# Side-chain swaps in a minibinder for a NERD domain-containing protein

The target is a NERD domain-containing protein, or possibly one domain of it: MNAFEDIVALYLEENGYWVRQHVKVHNITKEDKVILERPSLPTPEIDIVAYEVSSNTLVLVEVKSLLDSYGVHYYAVSGSGNSNSDKADARKYRLFNDDGFRKIITERLREEYLGAGLINAETSISYALVAGNIATTWDEEKLKEYFKLKEWRLILPEDIRKGIRELAKKGWEDSVVVMTAKLVKEVKPL

The starting minibinder has 65 residues: MSEEILEFILVVQFLAETFEDEVGEEFSEEAVKQLVIEIAEHQGKDLSEEEIEEIVKEVLKRMKQ

Predicted starting complex, target first:
């Protein structure tokens, strides 16, 4: 169970998406594994698959945990780093830096969802990265530029914080938020 | 400390800091404890009283850094 991923799923649901978590991509063929040069590729799993009805868009979402103390960094996500460390980290972000991997995953998921009636032939597929931490301000700036160029979504920790605060302001009726705020004021020493 | 518990601590910290910004006041130990209890219940976690106290202590320590 990934606690941060659950928060992200709530955020997406409150912002106009239907979500599924821990989505396996079935039907990766032997031929797919050869093209990817990965004959032992395990069944791929997408952290969140989010469907936005208003735009008929299916978004494949990768969630990077708050546990990543170094943080999400540009050279890994873009696959443009030359060091052995950057190349090793880049394997964690194949959805964003490996065109072959992304195309295969997307096509197999599209086939499955189209066949099951979950999307239609007109449904667009796009990608999102949710970062629990970003390594540096420079990385954040480069990642924004990269995702804008690709027309993909980048969701930063502050974006999630703003979403949570907006839910609280709209009178989000879950008593946890309101009760916690009241307890802060009541327990403070006089 | 397991990775699962550490991630839970980081999520509670993330939410508590977000709510402190909204409220404009620091959260007390009791407010953080209530947040831990409510989030754990929402996620179906079965935490002992001792585990809850340890988590609260760690969250408060991290929020003061």
């Amino acid at each position: 169970m990934n606690a941060f991923e659950d928060i992200v799923a709530l955020y997406l649901e409150e912002n106009g998406y239907w979500v599924r978590q821990h989505v396996k991509v079935h039907n990766i063929t032997k031929e797919d594994k050869v093209i990817l040069e990965r004959p032992s590729l395990p069944t791929p799993e997408i952290d969140i698959v989010a469907y936005e009805v208003s735009s008929n868009t299916l978004v494949l979402v990768e969630v990077k945990s708050l546990l990543d103390s170094y943080g999400v960094h540009y050279y890994a996500v873009s696959g443009s780093g030359n060091s052995n460390s950057d190349k090793a980290d880049a394997r964690k972000y194949r959805l964003f830096n490996d065109d072959g991997f992304r195309k295969i995953i997307t096509e197999r998921l599209r086939e499955e969802y189209l066949g099951a009636g979950l999307i239609n032939a007109e449904t667009s597929i796009s990608y999102a990265l949710v970062a629990g931490n970003i390594a540096t301000t420079w990385d954040e700036e480069k990642l924004k530029e990269y995702f804008k160029l690709k027309e993909w979504r980048l969701i930063l920790p502050e974006d999630i914080r703003k979403g949570i605060r907006e839910l609280a302001k709209k009178g989000w009726e879950d008593s946890v938020v309101v009760m916690t705020a009241k307890l802060v004021k009541e327990v403070k020493p006089l | 400390m397991s990775e699962e518990i550490l991630e839970f601590i980081l999520v509670v910290q993330f939410l508590a800091e977000t709510f402190e910004d909204e409220v404009g006041e620091e959260f007390s130990e009791e407010a953080v404890k209530q947040l831990v209890i409510e989030i754990a219940e929402h996620q179906g976690k079965d935490l002992s009283e001792e585990e809850i106290e340890e988590i609260v202590k760690e969250v408060l320590k991290r929020m003061k850094q």

The site spans the target's N-terminal helix (A3, F4, I7), a loop (L66, L67), and helical stretches around I160–R165 and T180–V184. The binder meets it with two helices and their connecting loop. All structures and outcomes here are computed from models of the pair, not measured. Each design is compared with the best so far, the parent sequence.

## F14R, F19L and E25G

In the binder's first helix, F14 rests against target L66, I160 and R161, and F19 against target I164 and V177. Loop residue E25 meets target K188. What happens with F14R, F19L and E25G?

The combination is computed to be unfavorable, with no reliable bound position. A charge among nonpolar neighbors may be costly, though the swaps are not tested separately.

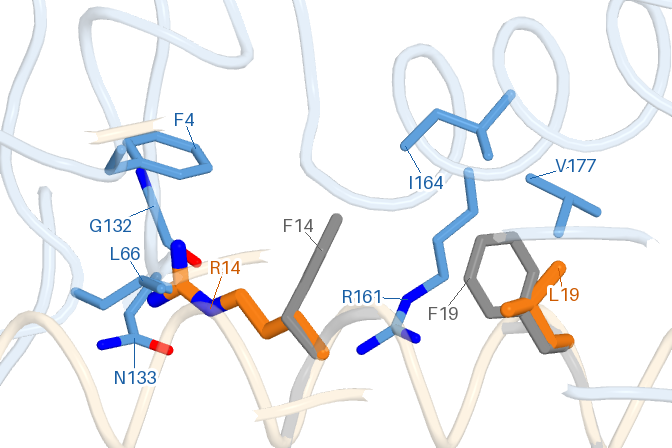
F14R and F19L, overlaid on the parent's pose near target L66, R161 and I164, with old side chains gray, new ones orange and target residues blue. These views use one predicted model apiece and draw its polar contacts as dashes; the text counts only contacts that most of the models share.

## D21Q

Binder D21, in the first helix, only grazes target R165. Does the longer, neutral side chain of D21Q matter?

The prediction is essentially unchanged, and the parent sequence stays. Q21 hydrogen-bonds to target R165, perhaps just offsetting the lost charge attraction.

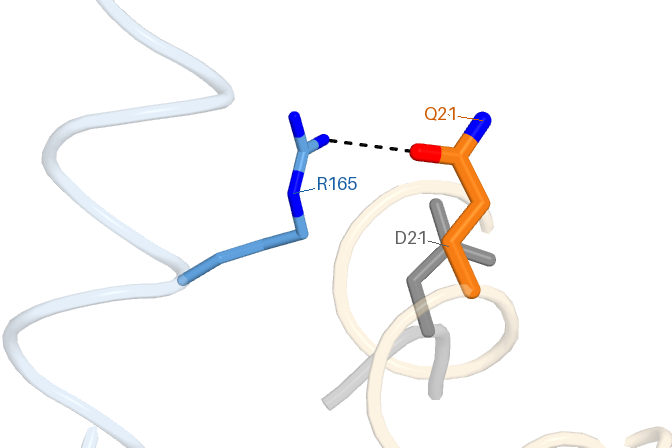
D21Q beside target R165.

## F14N

Can F14N, a small amide, replace the ring lying against target L66, I160 and R161?

This swap is computed to be unfavorable, and the binder's placement becomes uncertain. Asparagine is probably too short and polar to cover that patch.

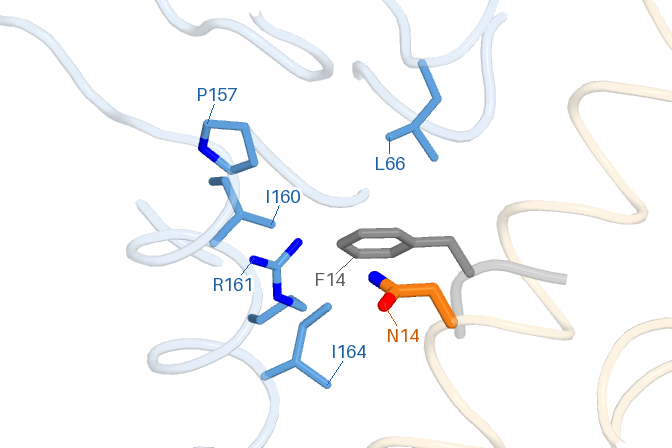
F14N among target L66, I160 and R161.

## F14Q, F19Y and E38P

Binder F14 and F19 cover the surface around target I160 and I164, while second-helix E38 has no lasting partner. How do F14Q, F19Y and E38P fare?

Together they are computed to be unfavorable, and no dependable complex emerges. Added polarity could be responsible, as could a proline disrupting the helix.

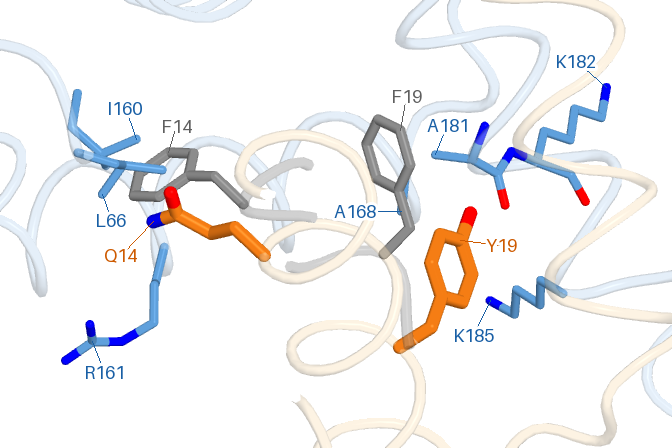
F14Q and F19Y near target L66, I160 and A181.

## E7H, E17A and E26Q

First-helix E7 hydrogen-bonds to the backbone of target A3 and touches target L67. Binder E17 and E26 brush target R161 and K188, respectively. What if E7H, E17A and E26Q remove these acids?

The computed effect is unfavorable, with no clear docking arrangement. Losing E7's backbone bond, or attraction to the target's basic residues, might explain it.

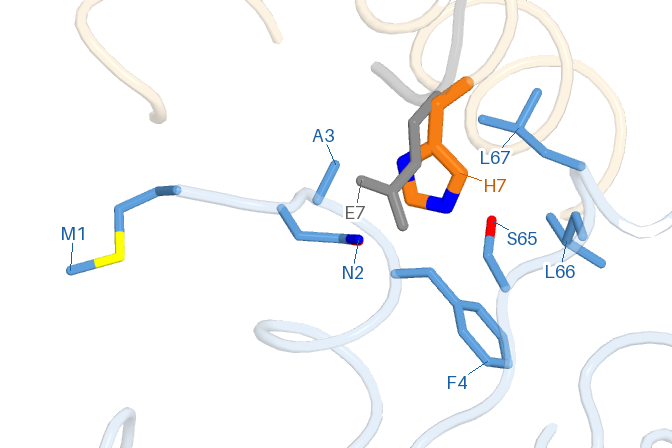
E7H near target A3, F4 and L67.

## V11T, E38G and H42F

First-helix V11 sits against target A3 and F4, while second-helix E38 and H42 make no consistent contact. What do V11T, E38G and H42F bring?

This design is computed to be strongly favorable and becomes the parent sequence. T11 still touches target A3 and adds a hydrogen bond to the backbone of target F4. F42 settles against target D6, V176 and V177, and G38 skims target V176 and T180. Elsewhere, binder F14 picks up target F4, while F19 loses target V177.

Threonine offers a hydroxyl in a valine-like shape, and phenylalanine plausibly extends the nonpolar interface along the second helix. No single swap can claim the gain.

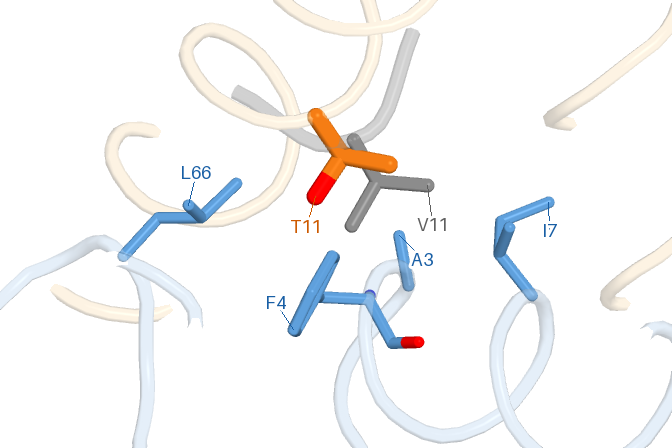
V11T beside target A3 and F4.

## L35I

Second-helix L35 lightly touches target T180 and V184. Does shifting its branch point with L35I make a difference?

The swap is computed to be neutral and is not kept. I35 has no persistent target contact, suggesting that this position contributes little here.

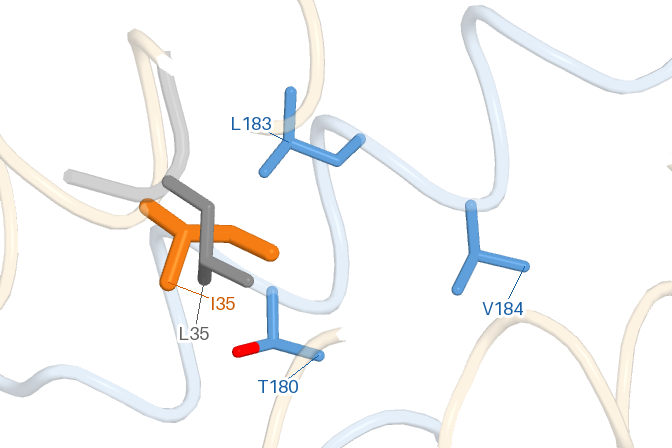
L35I near target T180, L183 and V184.

## F14Q

Binder F14 now nestles among target F4, L66, P157, I160 and R161. How does F14Q do alone?

It is computed to be strongly unfavorable, leaving the binder without a convincing position. As with asparagine, an amide seems a poor substitute for a ring in this largely hydrophobic pocket.

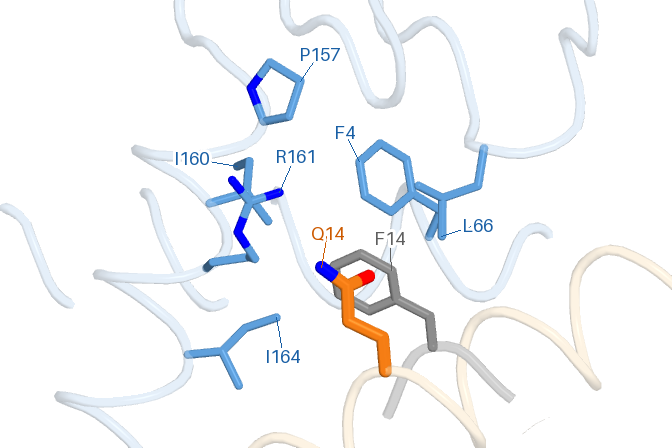
F14Q among target F4, L66, P157 and I160.

## F14Y and E22D

F14Y adds a hydroxyl to the ring in that pocket, and E22D shortens a first-helix acid lying against target R165. What comes of these conservative swaps?

Their computed effect is strongly unfavorable. Y14 hydrogen-bonds to the backbone of target P157 but loses target L66, while D22 forms a salt bridge with target R165 in place of E22's with target K185. Burying the hydroxyl may cost more than its bond repays, although E22D could also contribute.

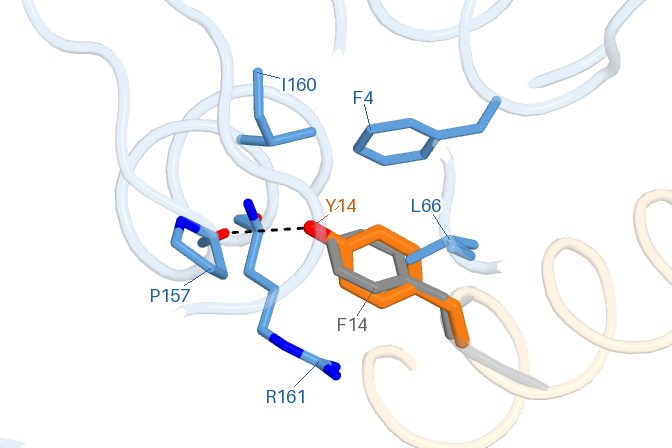
F14Y among target F4, L66, P157 and R161.

## T11L and T18D

Binder T11 touches target A3 and bonds to the backbone of target F4. Along the same helix, T18 hydrogen-bonds to target R161 and leans on target R165. Can T11L and T18D take over?

The pair is computed to be highly unfavorable, and the model cannot place the binder reliably. Leucine is bulkier and lacks the hydroxyl, while aspartate is costly to bury, so either could be the cause.

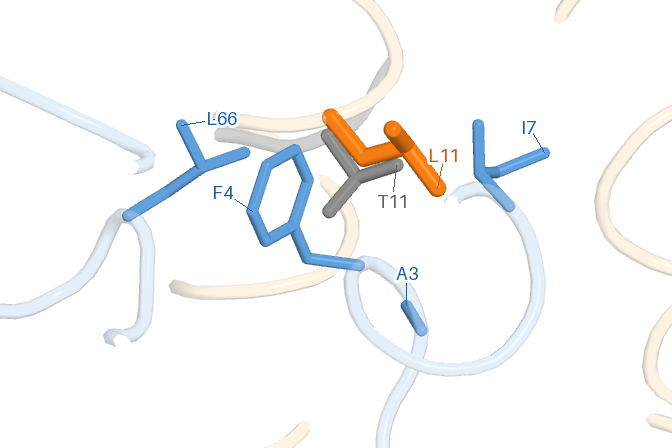
T11L near target A3, F4 and I7.

## E4S and K45R

First-helix E4 grazes target M1, and K45, in the loop after the second helix, has no regular partner. What follows from E4S and K45R?

The swaps are computed to be favorable, and both carry forward. S4 remains marginal, but R45 and binder Q43 now rest against target M1. Better coverage of the target's N-terminus is a plausible reason, though neither swap is isolated.

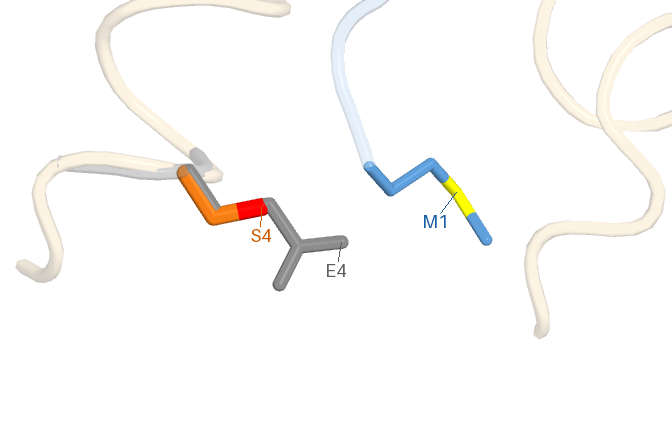
E4S beside target M1.

## E3K, E7N and L35I

Binder E3 skims target L67, and L35 now touches target T180. Binder E7 contacts target N2, A3 and L67 and bonds to the backbone of target A3 and F4. Where do E3K, E7N and L35I lead?

The design is computed to be unfavorable. N7 keeps the backbone bonds but packs less, K3 stays peripheral and I35 disengages. Binder S4 and F8 gain contacts with target M1 and A3, while F42 loses target V177. Glutamate's charge may suit the start of the target helix, where backbone NH groups are exposed, but the other swaps cloud that reading.

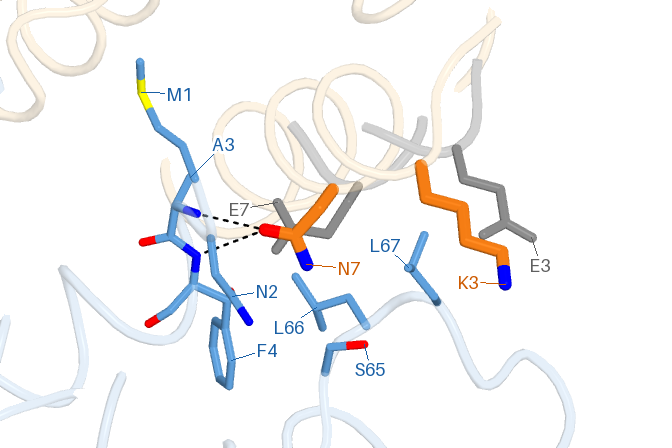
E7N and E3K near target N2, A3, F4 and L67.

## F27L

F27, in the binder's connecting loop, lies against target V184. What does trimming it with F27L do?

The change is computed to be favorable and joins the parent sequence. L27 still meets target V184, and binder F42 loses target V177, so the contacts do not explain the gain.

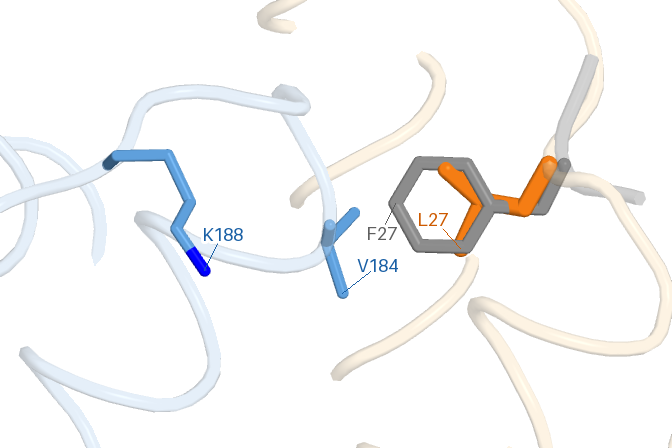
F27L near target V184 and K188.

## E22R

Binder E22 lies alongside target R165. How does reversing its charge with E22R play out?

The reversal is computed to be unfavorable. R22 keeps that contact and, like binder F19, reaches target A168, but L35 loses target T180 and F42 loses target V176. Repulsion between the arginines is a likely factor.

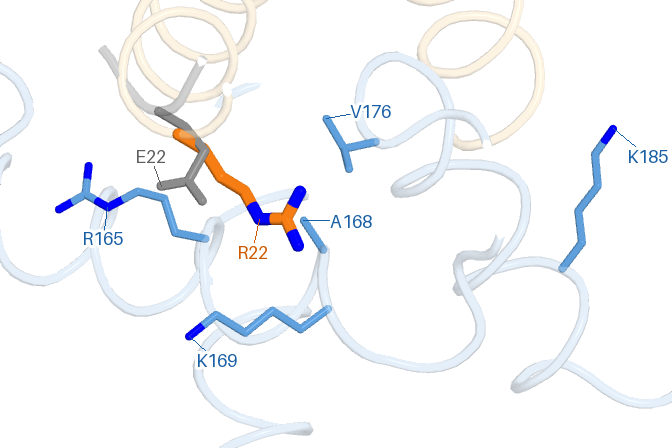
E22R near target R165, A168 and K169.

## E3P, F42H and Q43Y

Binder E3 brushes target L67, and F42 covers target D6, I7, L10 and V176. Binder Q43 touches target M1 and A3 and hydrogen-bonds to target D6. What about E3P, F42H and Q43Y?

This set is computed to be strongly unfavorable, with no trustworthy bound arrangement. Restoring histidine may give up nonpolar packing, although proline or the bulky tyrosine could also interfere.

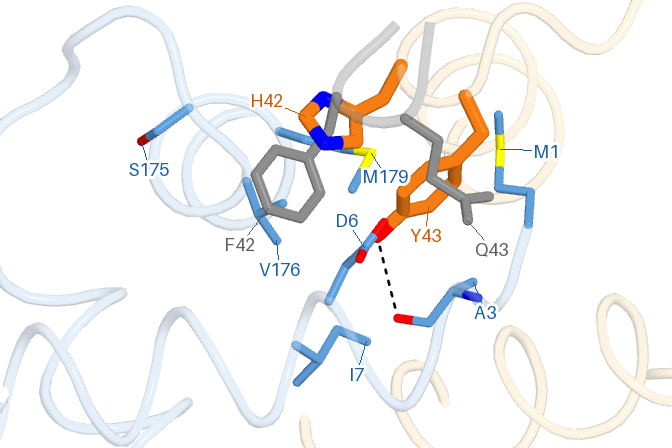
Q43Y and F42H near target M1, D6, I7 and V176.

## E7W, F19W and R45M

Binder E7 holds the backbone of target A3 and F4, F19 sits against target I164, A181 and V184, and R45 meets target M1. How does the site respond to E7W, F19W and R45M?

The computed result is highly unfavorable, and the docking is unresolved. Tryptophan may crowd either position and cannot accept glutamate's hydrogen bonds, but the individual effects are unknown.

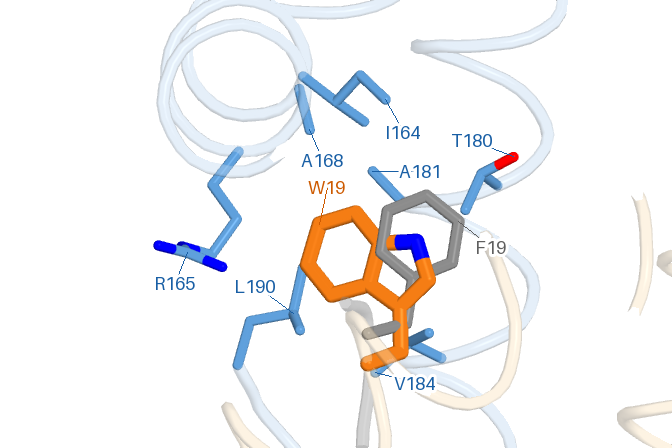
F19W among target I164, A181 and V184.

## E4S, V11T, F27L, E38G, H42F and K45R together

The best design carries these swaps. It is computed to be far more favorable than the start and has a confidently modeled interface.

Its sequence is: MSESILEFILTVQFLAETFEDEVGEELSEEAVKQLVIGIAEFQGRDLSEEEIEEIVKEVLKRMKQ

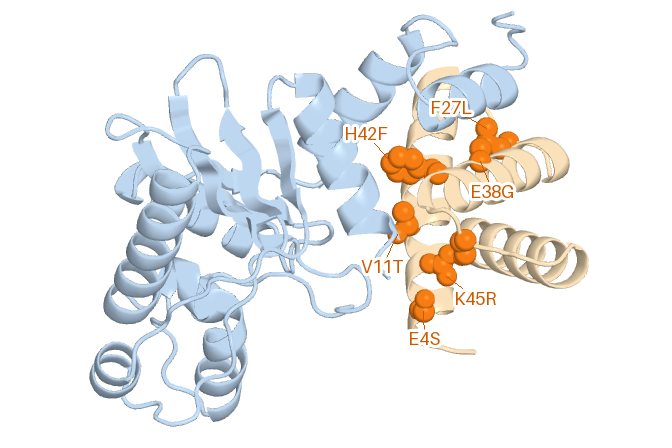
The final complex, with the target pale blue, the binder pale orange and the swapped side chains as orange spheres.

## What this target wants

The predictions favor a hydrophobic core built around binder F14, which sits among target F4, P157, I160 and R161. Binder L6 and L10 cover the target loop, while L15 and F19 flank target I164. Leucine is preferred to phenylalanine at binder position 27. F42 extends the nonpolar surface to target I7, L10 and V176, though its support comes from combined swaps.

Around that core, the favored designs keep well-placed polar groups: binder E7 and T11 for the backbone at target A3 and F4, E17 and T18 for target R161, E22 beside target R165, and Q43 and R45 around target M1.

The models argue most directly against amides at binder position 14 and arginine at 22. Tyrosine at 14, bulky residues at 7 and 11, replacements for F19 and helical prolines appear only in unfavorable combinations, so they merit caution. An extra hydrogen bond at the rim, as with D21Q, need not improve predicted binding.